Refining a nanobody against a ribonuclease P protein

The nanobody covers a mostly helical surface of the ribonuclease P protein component from Rikenellaceae, where nonpolar side chains lie among charged and polar ones.

Target sequence: MTKVERLHTEGKKYYSYPYRLYVLDNTDGDADETVISVPKKIFKRAVKRNLVRRRTREALRHIKKECPDFAGKDILMVYTANEILEYGKIAECLSNALAKVAQGA

Starting nanobody: QVQLQESGGGLVQAGGSLRLSCAASGGSLFNYMMAWFRQAPGKAREFAAGITRLGYETDYEDSVKGRFTISRDNAKNTMYLQMNSLKPEDTAVYYCAATTEDYIGELRDEDVKFYWGKGTQVTVSS

Structure prediction before any mutation:
Amino acid sequence: MTKVERLHTEGKKYYSYPYRLYVLDNTDGDADETVISVPKKIFKRAVKRNLVRRRTREALRHIKKECPDFAGKDILMVYTANEILEYGKIAECLSNALAKVAQGA
Amino acid sequence: QVQLQESGGGLVQAGGSLRLSCAASGGSLFNYMMAWFRQAPGKAREFAAGITRLGYETDYEDSVKGRFTISRDNAKNTMYLQMNSLKPEDTAVYYCAATTEDYIGELRDEDVKFYWGKGTQVTVSS
């Protein structure tokens, strides 16, 4: 079973628009893994999907720099909106979703 | 479980500046939207300024807009209020506040529950 399949199947679920998160503790001793999924059925053009992935990854990097509470976790992040949010909005929305993970809910 | 402690209050002449700090313990500030409230003698506590978790959105009460600047440094677990061009009507106890709500407009909502600091006195003399 791939890491993504495990996350989707066994991961603890969190939702905060526009992100659905699936989270597992990383017990493998490997580096923490973060996967960003942008569904093809919503964004047919790769350039749009890549823009969302890039904004999400940059936002995540910023958040991890300011808050280290996510160490030891593998996370699947699924973008669920049908529009491409501006970077600042993506960053704040991702921080709202990740705050739920940090609280252990 | 987060605990908040303000500092930086004091006596200042009108036209002067002050910088308030709010240090958090028992939890990471990243988890919270933050706000400053103030209470003048004989008045209700009122919203002054607010900031989202990463600081991309801020909000200010009209009477302080352009004079006060809210900021946060999550790595230092601290929020700030830079107060410039102070007026006697800014005299109040200033409280920092934290909430787990997600949207900046909720900082003005009377029904939102906050974790409160103990307050710091700011006095502006003429």

Every structure and every change in binding described here is computed, and none is measured in a laboratory. Numbering runs sequentially along each chain and follows no antibody scheme.

The site spans two helical stretches of the target, around H62 to E66 and Y87 to Q103, and a loop holding C67, P68 and F70. Each round makes substitutions in the template, meaning the best nanobody so far.

Round 1. In CDR2, binder Y56 lies against target Y87, G88, A91 and E92, hydrogen bonds to H62 and shares a backbone hydrogen bond with E92. Binder G55 and E57 only graze that glutamate. If the template acquires G55S/Y56K/E57R, which way does binding move?

Result: Sharply downward, the prediction says, so the template stays. No reliable binding arrangement emerges. Losing the tyrosine ring may outweigh any attraction between the new positive charges and target E92, though the substitutions cannot be separated.

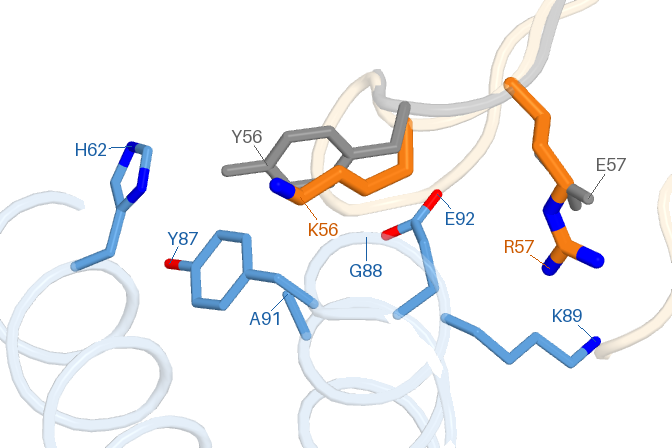
Y56K/E57R overlaid on the earlier pose near target H62, Y87 and E92, with old side chains gray, new ones orange and target residues blue. Only one of the repeated predictions is pictured each time, with dashes for its possible hydrogen bonds; the text follows the consensus of the predictions, so the two can differ.

Round 2. In CDR1, binder S28 has no lasting contact and N31 brushes target A99, A102 and Q103. In CDR2, R53 rests on target S95, N96 and A99, hydrogen bonding to N96. Can S28Y/N31F/R53Y be ordered without fear of losing binding?

Result: No, predicted binding drops steeply, and the variant is discarded. Its placement is uncertain; possibly the rigid rings fit poorly where a flexible arginine follows the helix.

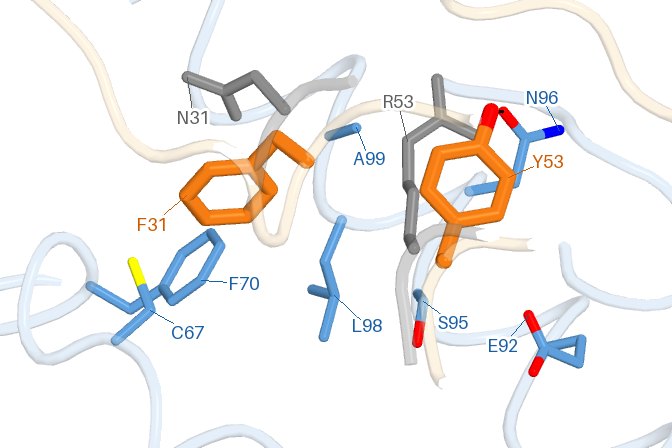
R53Y and N31F, with target S95, N96 and A99.

Round 3. Binder N31 makes only glancing contact with target A99, A102 and Q103. Is the N31L version a better binder than the template?

Result: Yes, it is predicted to be better, and it becomes the template. L31 settles against target A99 and Q103. Leucine probably suits the alanine methyl group and the glutamine's carbon chain better than a polar amide does.

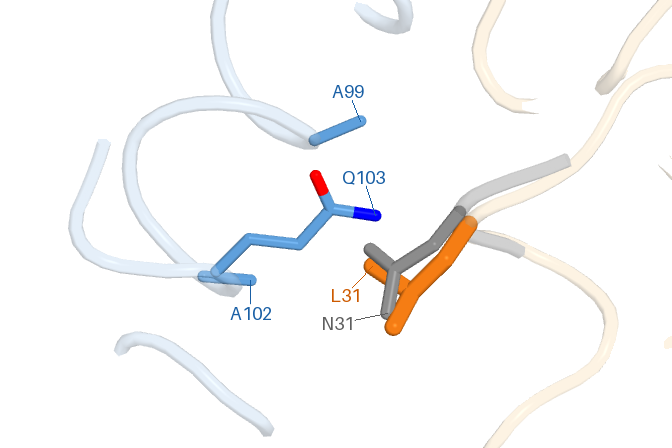
N31L, with target A99, A102 and Q103.

Round 4. Binder L31 now meets target A99 and Q103, while binder Y56 covers target H62, G88, A91 and E92. Judge L31I/Y56N: does binding drop?

Result: Yes, computed binding drops, and the template stands. I31 keeps the same partners, but N56 trades the ring's contacts for a hydrogen bond to the backbone of target G88. Target E92 loses its contact with binder T52 and its backbone hydrogen bond with L54, and the similarly charged binder E57 comes close. The damage therefore seems to stem from position 56.

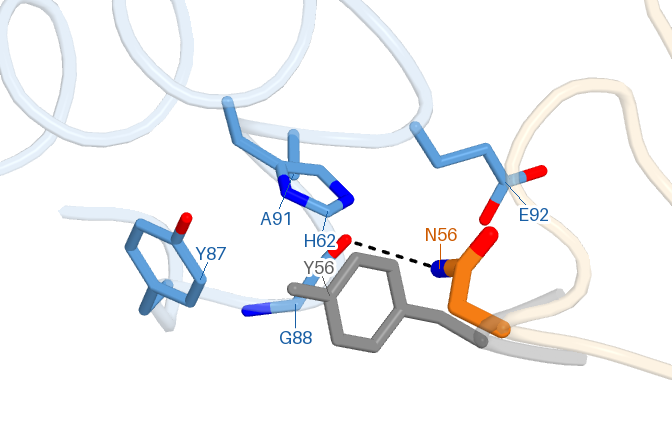
Y56N, with target H62, G88, A91 and E92.

Round 5. Binder L54 nestles among target H62, I63, A91, E92 and S95, beside the patch under binder Y56. With L54G/Y56L, where would binding go?

Result: Far down, by prediction, so neither substitution is kept. The complex cannot be modelled with confidence. Glycine removes a nonpolar side chain and leucine lacks tyrosine's flat face, which plausibly strips CDR2 of much of its grip.

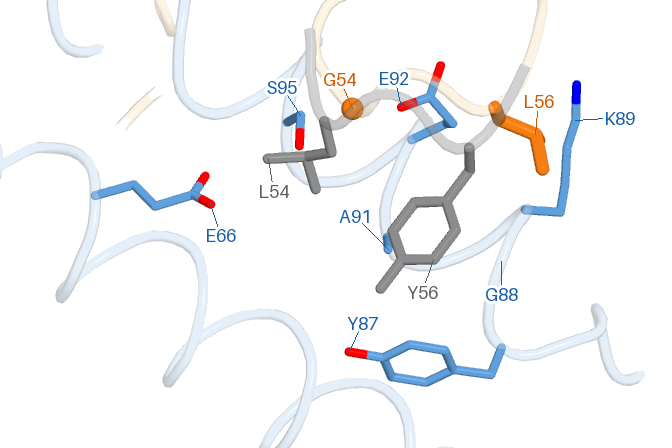
L54G/Y56L, with target Y87, A91, E92 and S95.

Round 6. Binder R53 hydrogen bonds to target N96, and binder L54 and Y56 both press on target H62, A91 and E92. Is R53D/L54I/Y56N safe to order?

Result: No, a large loss of binding is expected, and the template is unchanged. There is no dependable pose to inspect, but shortening two contact residues and adding negative charge near target E92 could both hurt.

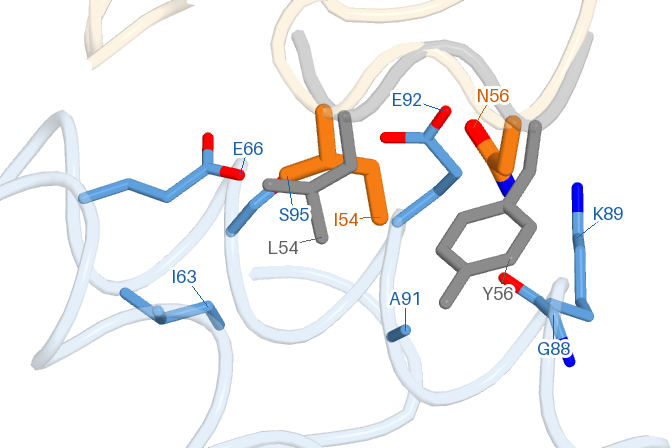
L54I and Y56N overlaid on the earlier pose, with target I63, A91, E92 and S95.

Round 7. In CDR1, binder S28 skims target C67 and D69, and binder F30 sits on target I63, C67, S95 and A99. In CDR2, T52 hydrogen bonds to target E92. Does S28N/F30L/T52N bind better than the template?

Result: No, it is a much poorer binder in the prediction and is set aside. Its position on the target is unresolved. Leucine may underfill the patch that phenylalanine covers, although the other substitutions could contribute.

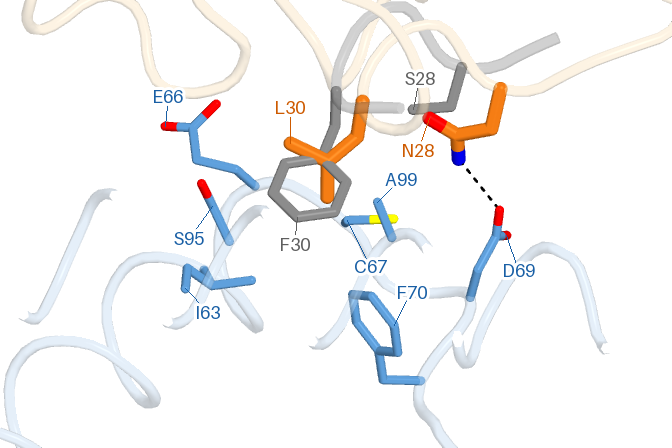
F30L and S28N, with target I63, C67, D69 and F70.

Round 8. Binder L54 reaches both target helices, at I63 and A91 among others, while binder G55 lightly touches target E92. Consider L54I/G55E: does binding fall?

Result: Yes, modelled binding falls a long way, and the template remains. No convincing complex forms. The new glutamate may repel target E92, or the loop may need glycine's flexibility and leucine's shape.

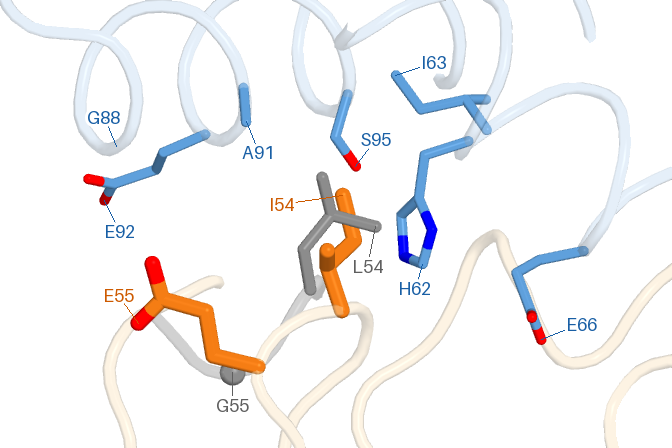
L54I/G55E, with target I63, A91, E92 and S95.

Round 9. Binder G105, in CDR3, makes no persistent contact with the target. Suppose the template gains G105E: in which direction does binding shift?

Result: Probably nowhere; predicted binding stays about level, and G105 is retained. E105 also lacks a steady partner, which may explain the tolerance. A salt bridge appears between binder E57 and target K89 without evident benefit.

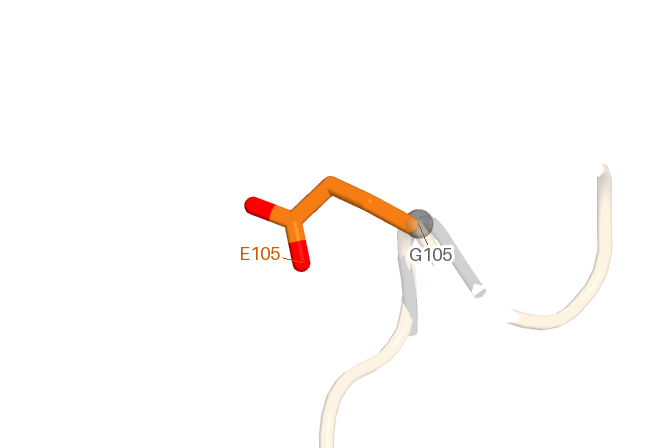
G105E, with no target residue near enough to draw.

Round 10. Binder S28 grazes target C67 and D69, binder T52 hydrogen bonds to target E92, and binder Y56 spans target H62, G88, A91 and E92. Can S28L/T52G/Y56R be made without sacrificing binding?

Result: No, binding is expected to fall heavily, so the template stays. L28 just brushes target D69, and G52 loses the hydrogen bond. R56 lies on target Y87, G88 and E92 but misses H62 and A91. Binder E57 pairs with target K89 yet also crowds target E92. Poorer packing and charge repulsion are plausible causes.

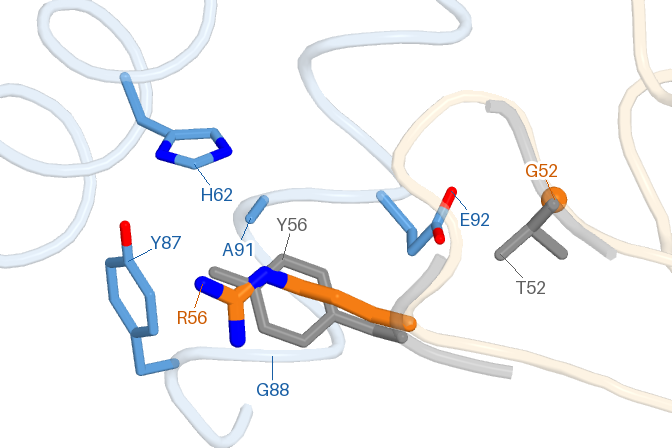
Y56R and T52G, with target H62, Y87, A91 and E92.

Round 11. Binder Y103 and D109 both lie in CDR3, and neither touches the target consistently. Is the Y103D/D109N version the better binder?

Result: Yes, predicted binding improves, and both substitutions enter the template. Neither new residue gains a steady contact, so the contacts do not explain the improvement, and neither substitution can take the credit alone.

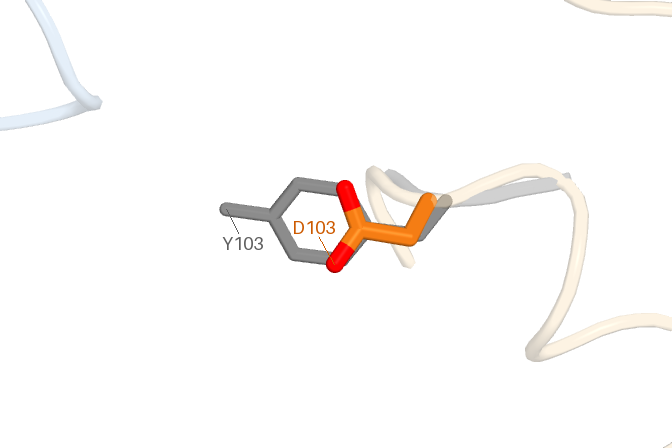
Y103D, with no target residue within drawing range.

Round 12. Binder D102, in CDR3, forms a salt bridge with target K100, hydrogen bonds to target S16 and rests against target N96. Assess D102A: does binding weaken?

Result: Yes, it weakens greatly in the prediction, and D102 stays. Alanine holds none of those contacts. Binder F30 also loses target A99 and binder L31 loses target Q103, which binder T100 now touches. The carboxylate probably anchors CDR3 and helps keep CDR1 seated.

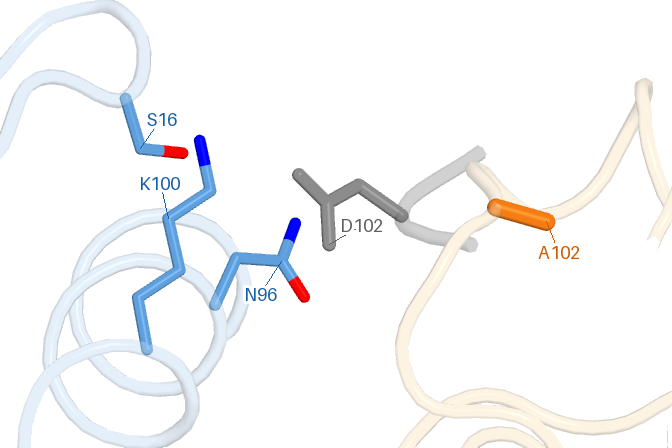
D102A, with target S16, N96 and K100.

Round 13. Binder T52 touches and hydrogen bonds to target E92, whereas M33 in CDR1 and G105 in CDR3 have no regular target partners. If the template takes on M33I/T52L/G105E, how does binding move?

Result: Upward, according to the prediction, and all three are carried forward. L52 lies against target E92 without the hydrogen bond, while I33 and E105 make no stable contact. Since G105E alone changes little in round 9, the gain may come from leucine's packing or from I33 adjusting the nanobody internally.

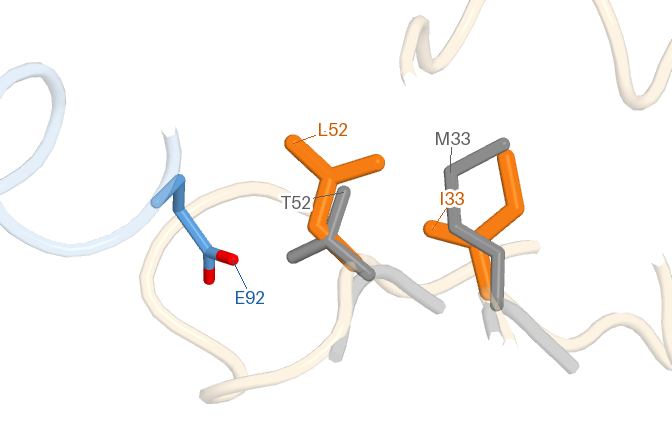
T52L and M33I, with target E92.

Round 14. Binder F30 now fits among target I63, C67, P68, F70, S95, L98 and A99. Binder L31 meets target A99 and Q103, and binder R53 hydrogen bonds with target N96 and E92. Can F30W/L31W/R53M be ordered without worry?

Result: No, computed binding is far weaker, and the variant is dropped. It finds no well-defined position. The tryptophans may be too bulky here, and methionine cannot reproduce arginine's side-chain hydrogen bonding.

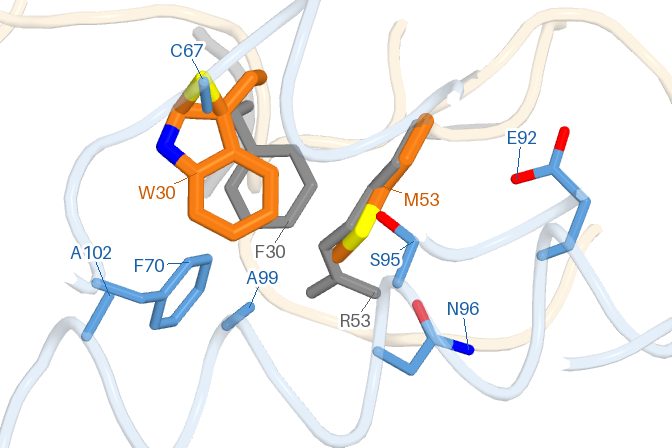
F30W and R53M, with target C67, F70, N96 and A99.

Round 15. Binder L52 leans on target E92. Does the L52I version, which swaps one isomer for another, outperform the template?

Result: No, it is predicted to bind much more poorly, so L52 stays. I52 still touches target E92, but that glutamate loses its backbone hydrogen bonds with binder R53 and L54, along with its packing against L54, and binder E57 draws near. Isoleucine branches closer to the backbone than leucine and is bulkier than threonine, so it may push CDR2 out of alignment.

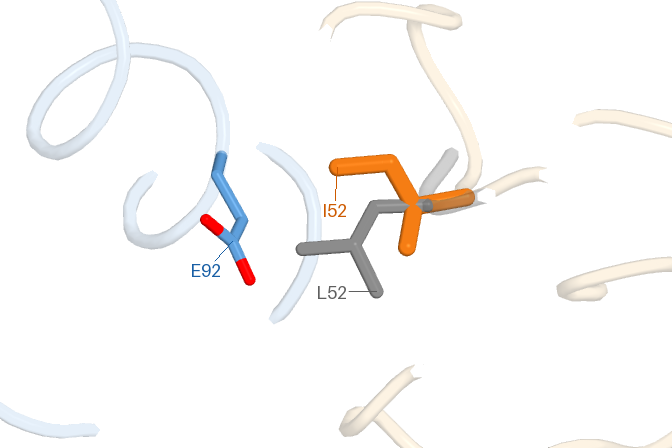
L52I, with target E92.

Round 16. Binder L31 contacts target A99 and Q103, binder L52 contacts target E92, and binder E105 has no steady partner. Weigh L31N/L52T/E105A: does binding decline?

Result: Yes, modelled binding declines, and the template is kept. N31 holds target Q103 but loses A99, T52 regains its hydrogen bond to target E92, and A105 makes no lasting contact. Reduced nonpolar packing is a likely cause, consistent with round 3, and the restored hydrogen bond does not rescue the variant.

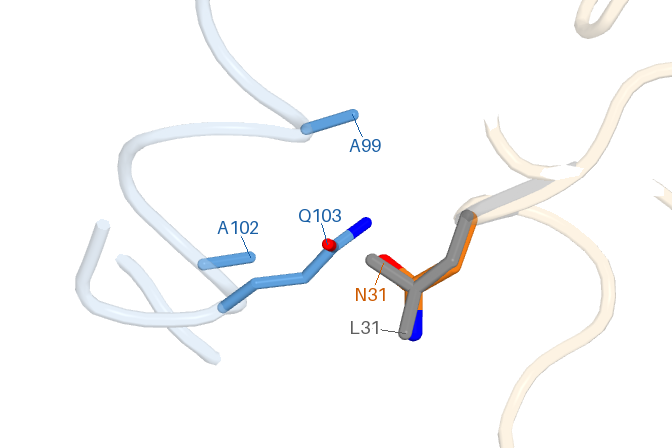
L31N, with target A99, A102 and Q103.

Round 17. Binder L54 sits against target I63, A91, E92 and S95, with a backbone hydrogen bond to E92. Were the template to acquire L54M, which way would binding go?

Result: Probably neither way; the prediction is about flat, and leucine is retained. M54 preserves those contacts and also reaches target H62. A flexible nonpolar side chain of similar size appears to fill the space equally well.

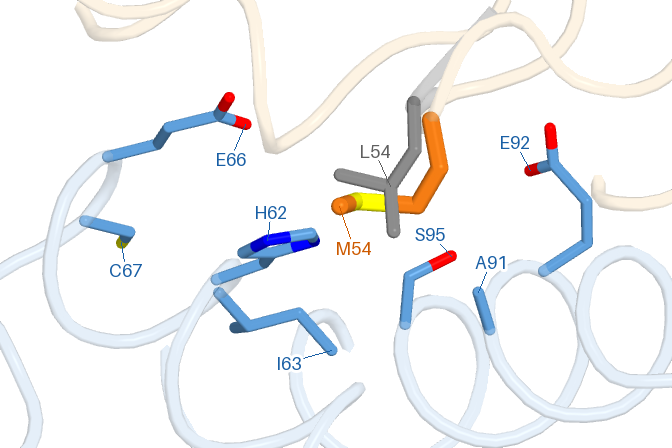
L54M, with target H62, I63, A91, E92 and S95.

Round 18. Binder F30 and L54 both touch target I63 and S95, among others, and binder D102 pairs with target K100. Can F30L/L54V/D102G be introduced at no cost to binding?

Result: No, the predicted cost is large, and the template stands. No trustworthy pose results. Losing the aspartate could be enough, judging by round 12, and shrinking two nonpolar side chains may add to the harm.

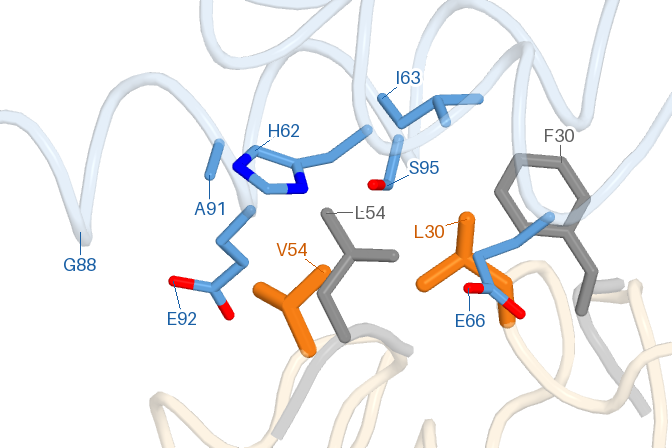
F30L and L54V, with target I63, A91, E92 and S95.

Round 19. Binder S28 grazes target P68. Binder R53 and Y56 lie along a target helix, their side chains hydrogen bonding to target N96 and H62 respectively. Is S28G/R53F/Y56F a better binder than the template?

Result: No, it is expected to be far poorer and is not adopted. Its docking is uncertain. Phenylalanine can supply neither hydrogen bond, which may matter, though glycine could also loosen CDR1.

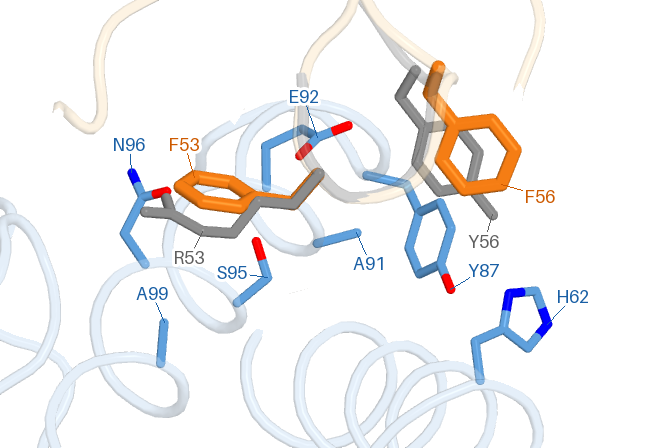
Y56F and R53F overlaid on the earlier pose, with target H62, Y87, E92 and N96.

The best design overall is the template from round 13. It carries N31L/M33I/T52L/Y103D/G105E/D109N, has a confidently modelled interface, and is predicted to bind far better than the starting nanobody.

Final nanobody: QVQLQESGGGLVQAGGSLRLSCAASGGSLFLYIMAWFRQAPGKAREFAAGILRLGYETDYEDSVKGRFTISRDNAKNTMYLQMNSLKPEDTAVYYCAATTEDDIEELRNEDVKFYWGKGTQVTVSS

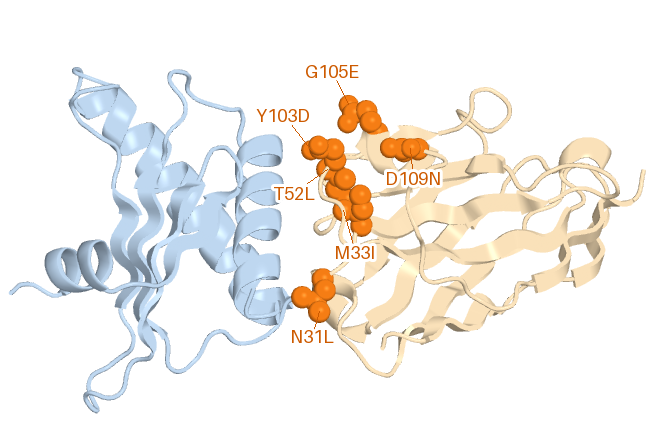
The whole final complex, with the target pale blue, the binder pale orange and side chains that differ from the start as orange spheres.

Against this target, the predictions favor closely fitted nonpolar side chains supported by a few polar anchors. In CDR1, they favor phenylalanine at 30, on the patch around target I63, C67, F70 and L98, and leucine at 31, against target A99 and Q103. In CDR3, they favor aspartate at 102, opposite target K100. The Y103D/D109N pair also helps, for reasons the contacts do not reveal.

In CDR2, the favored arrangement preserves backbone hydrogen bonds with target E92. It has leucine at 52, arginine at 53 reaching target N96, leucine or methionine at 54, glycine at 55, and tyrosine at 56 stretching between target H62 and the helix around A91. The case for binder F30, R53, G55 and Y56 is less direct, because each is only ever replaced alongside other residues.

The predictions argue most clearly against removing the carboxylate at 102 or placing isoleucine at 52. More tentatively, they argue against resizing the side chain at 30, shrinking the one at 54, giving up the arginine at 53 or the tyrosine at 56, and bringing negative charge close to target E92.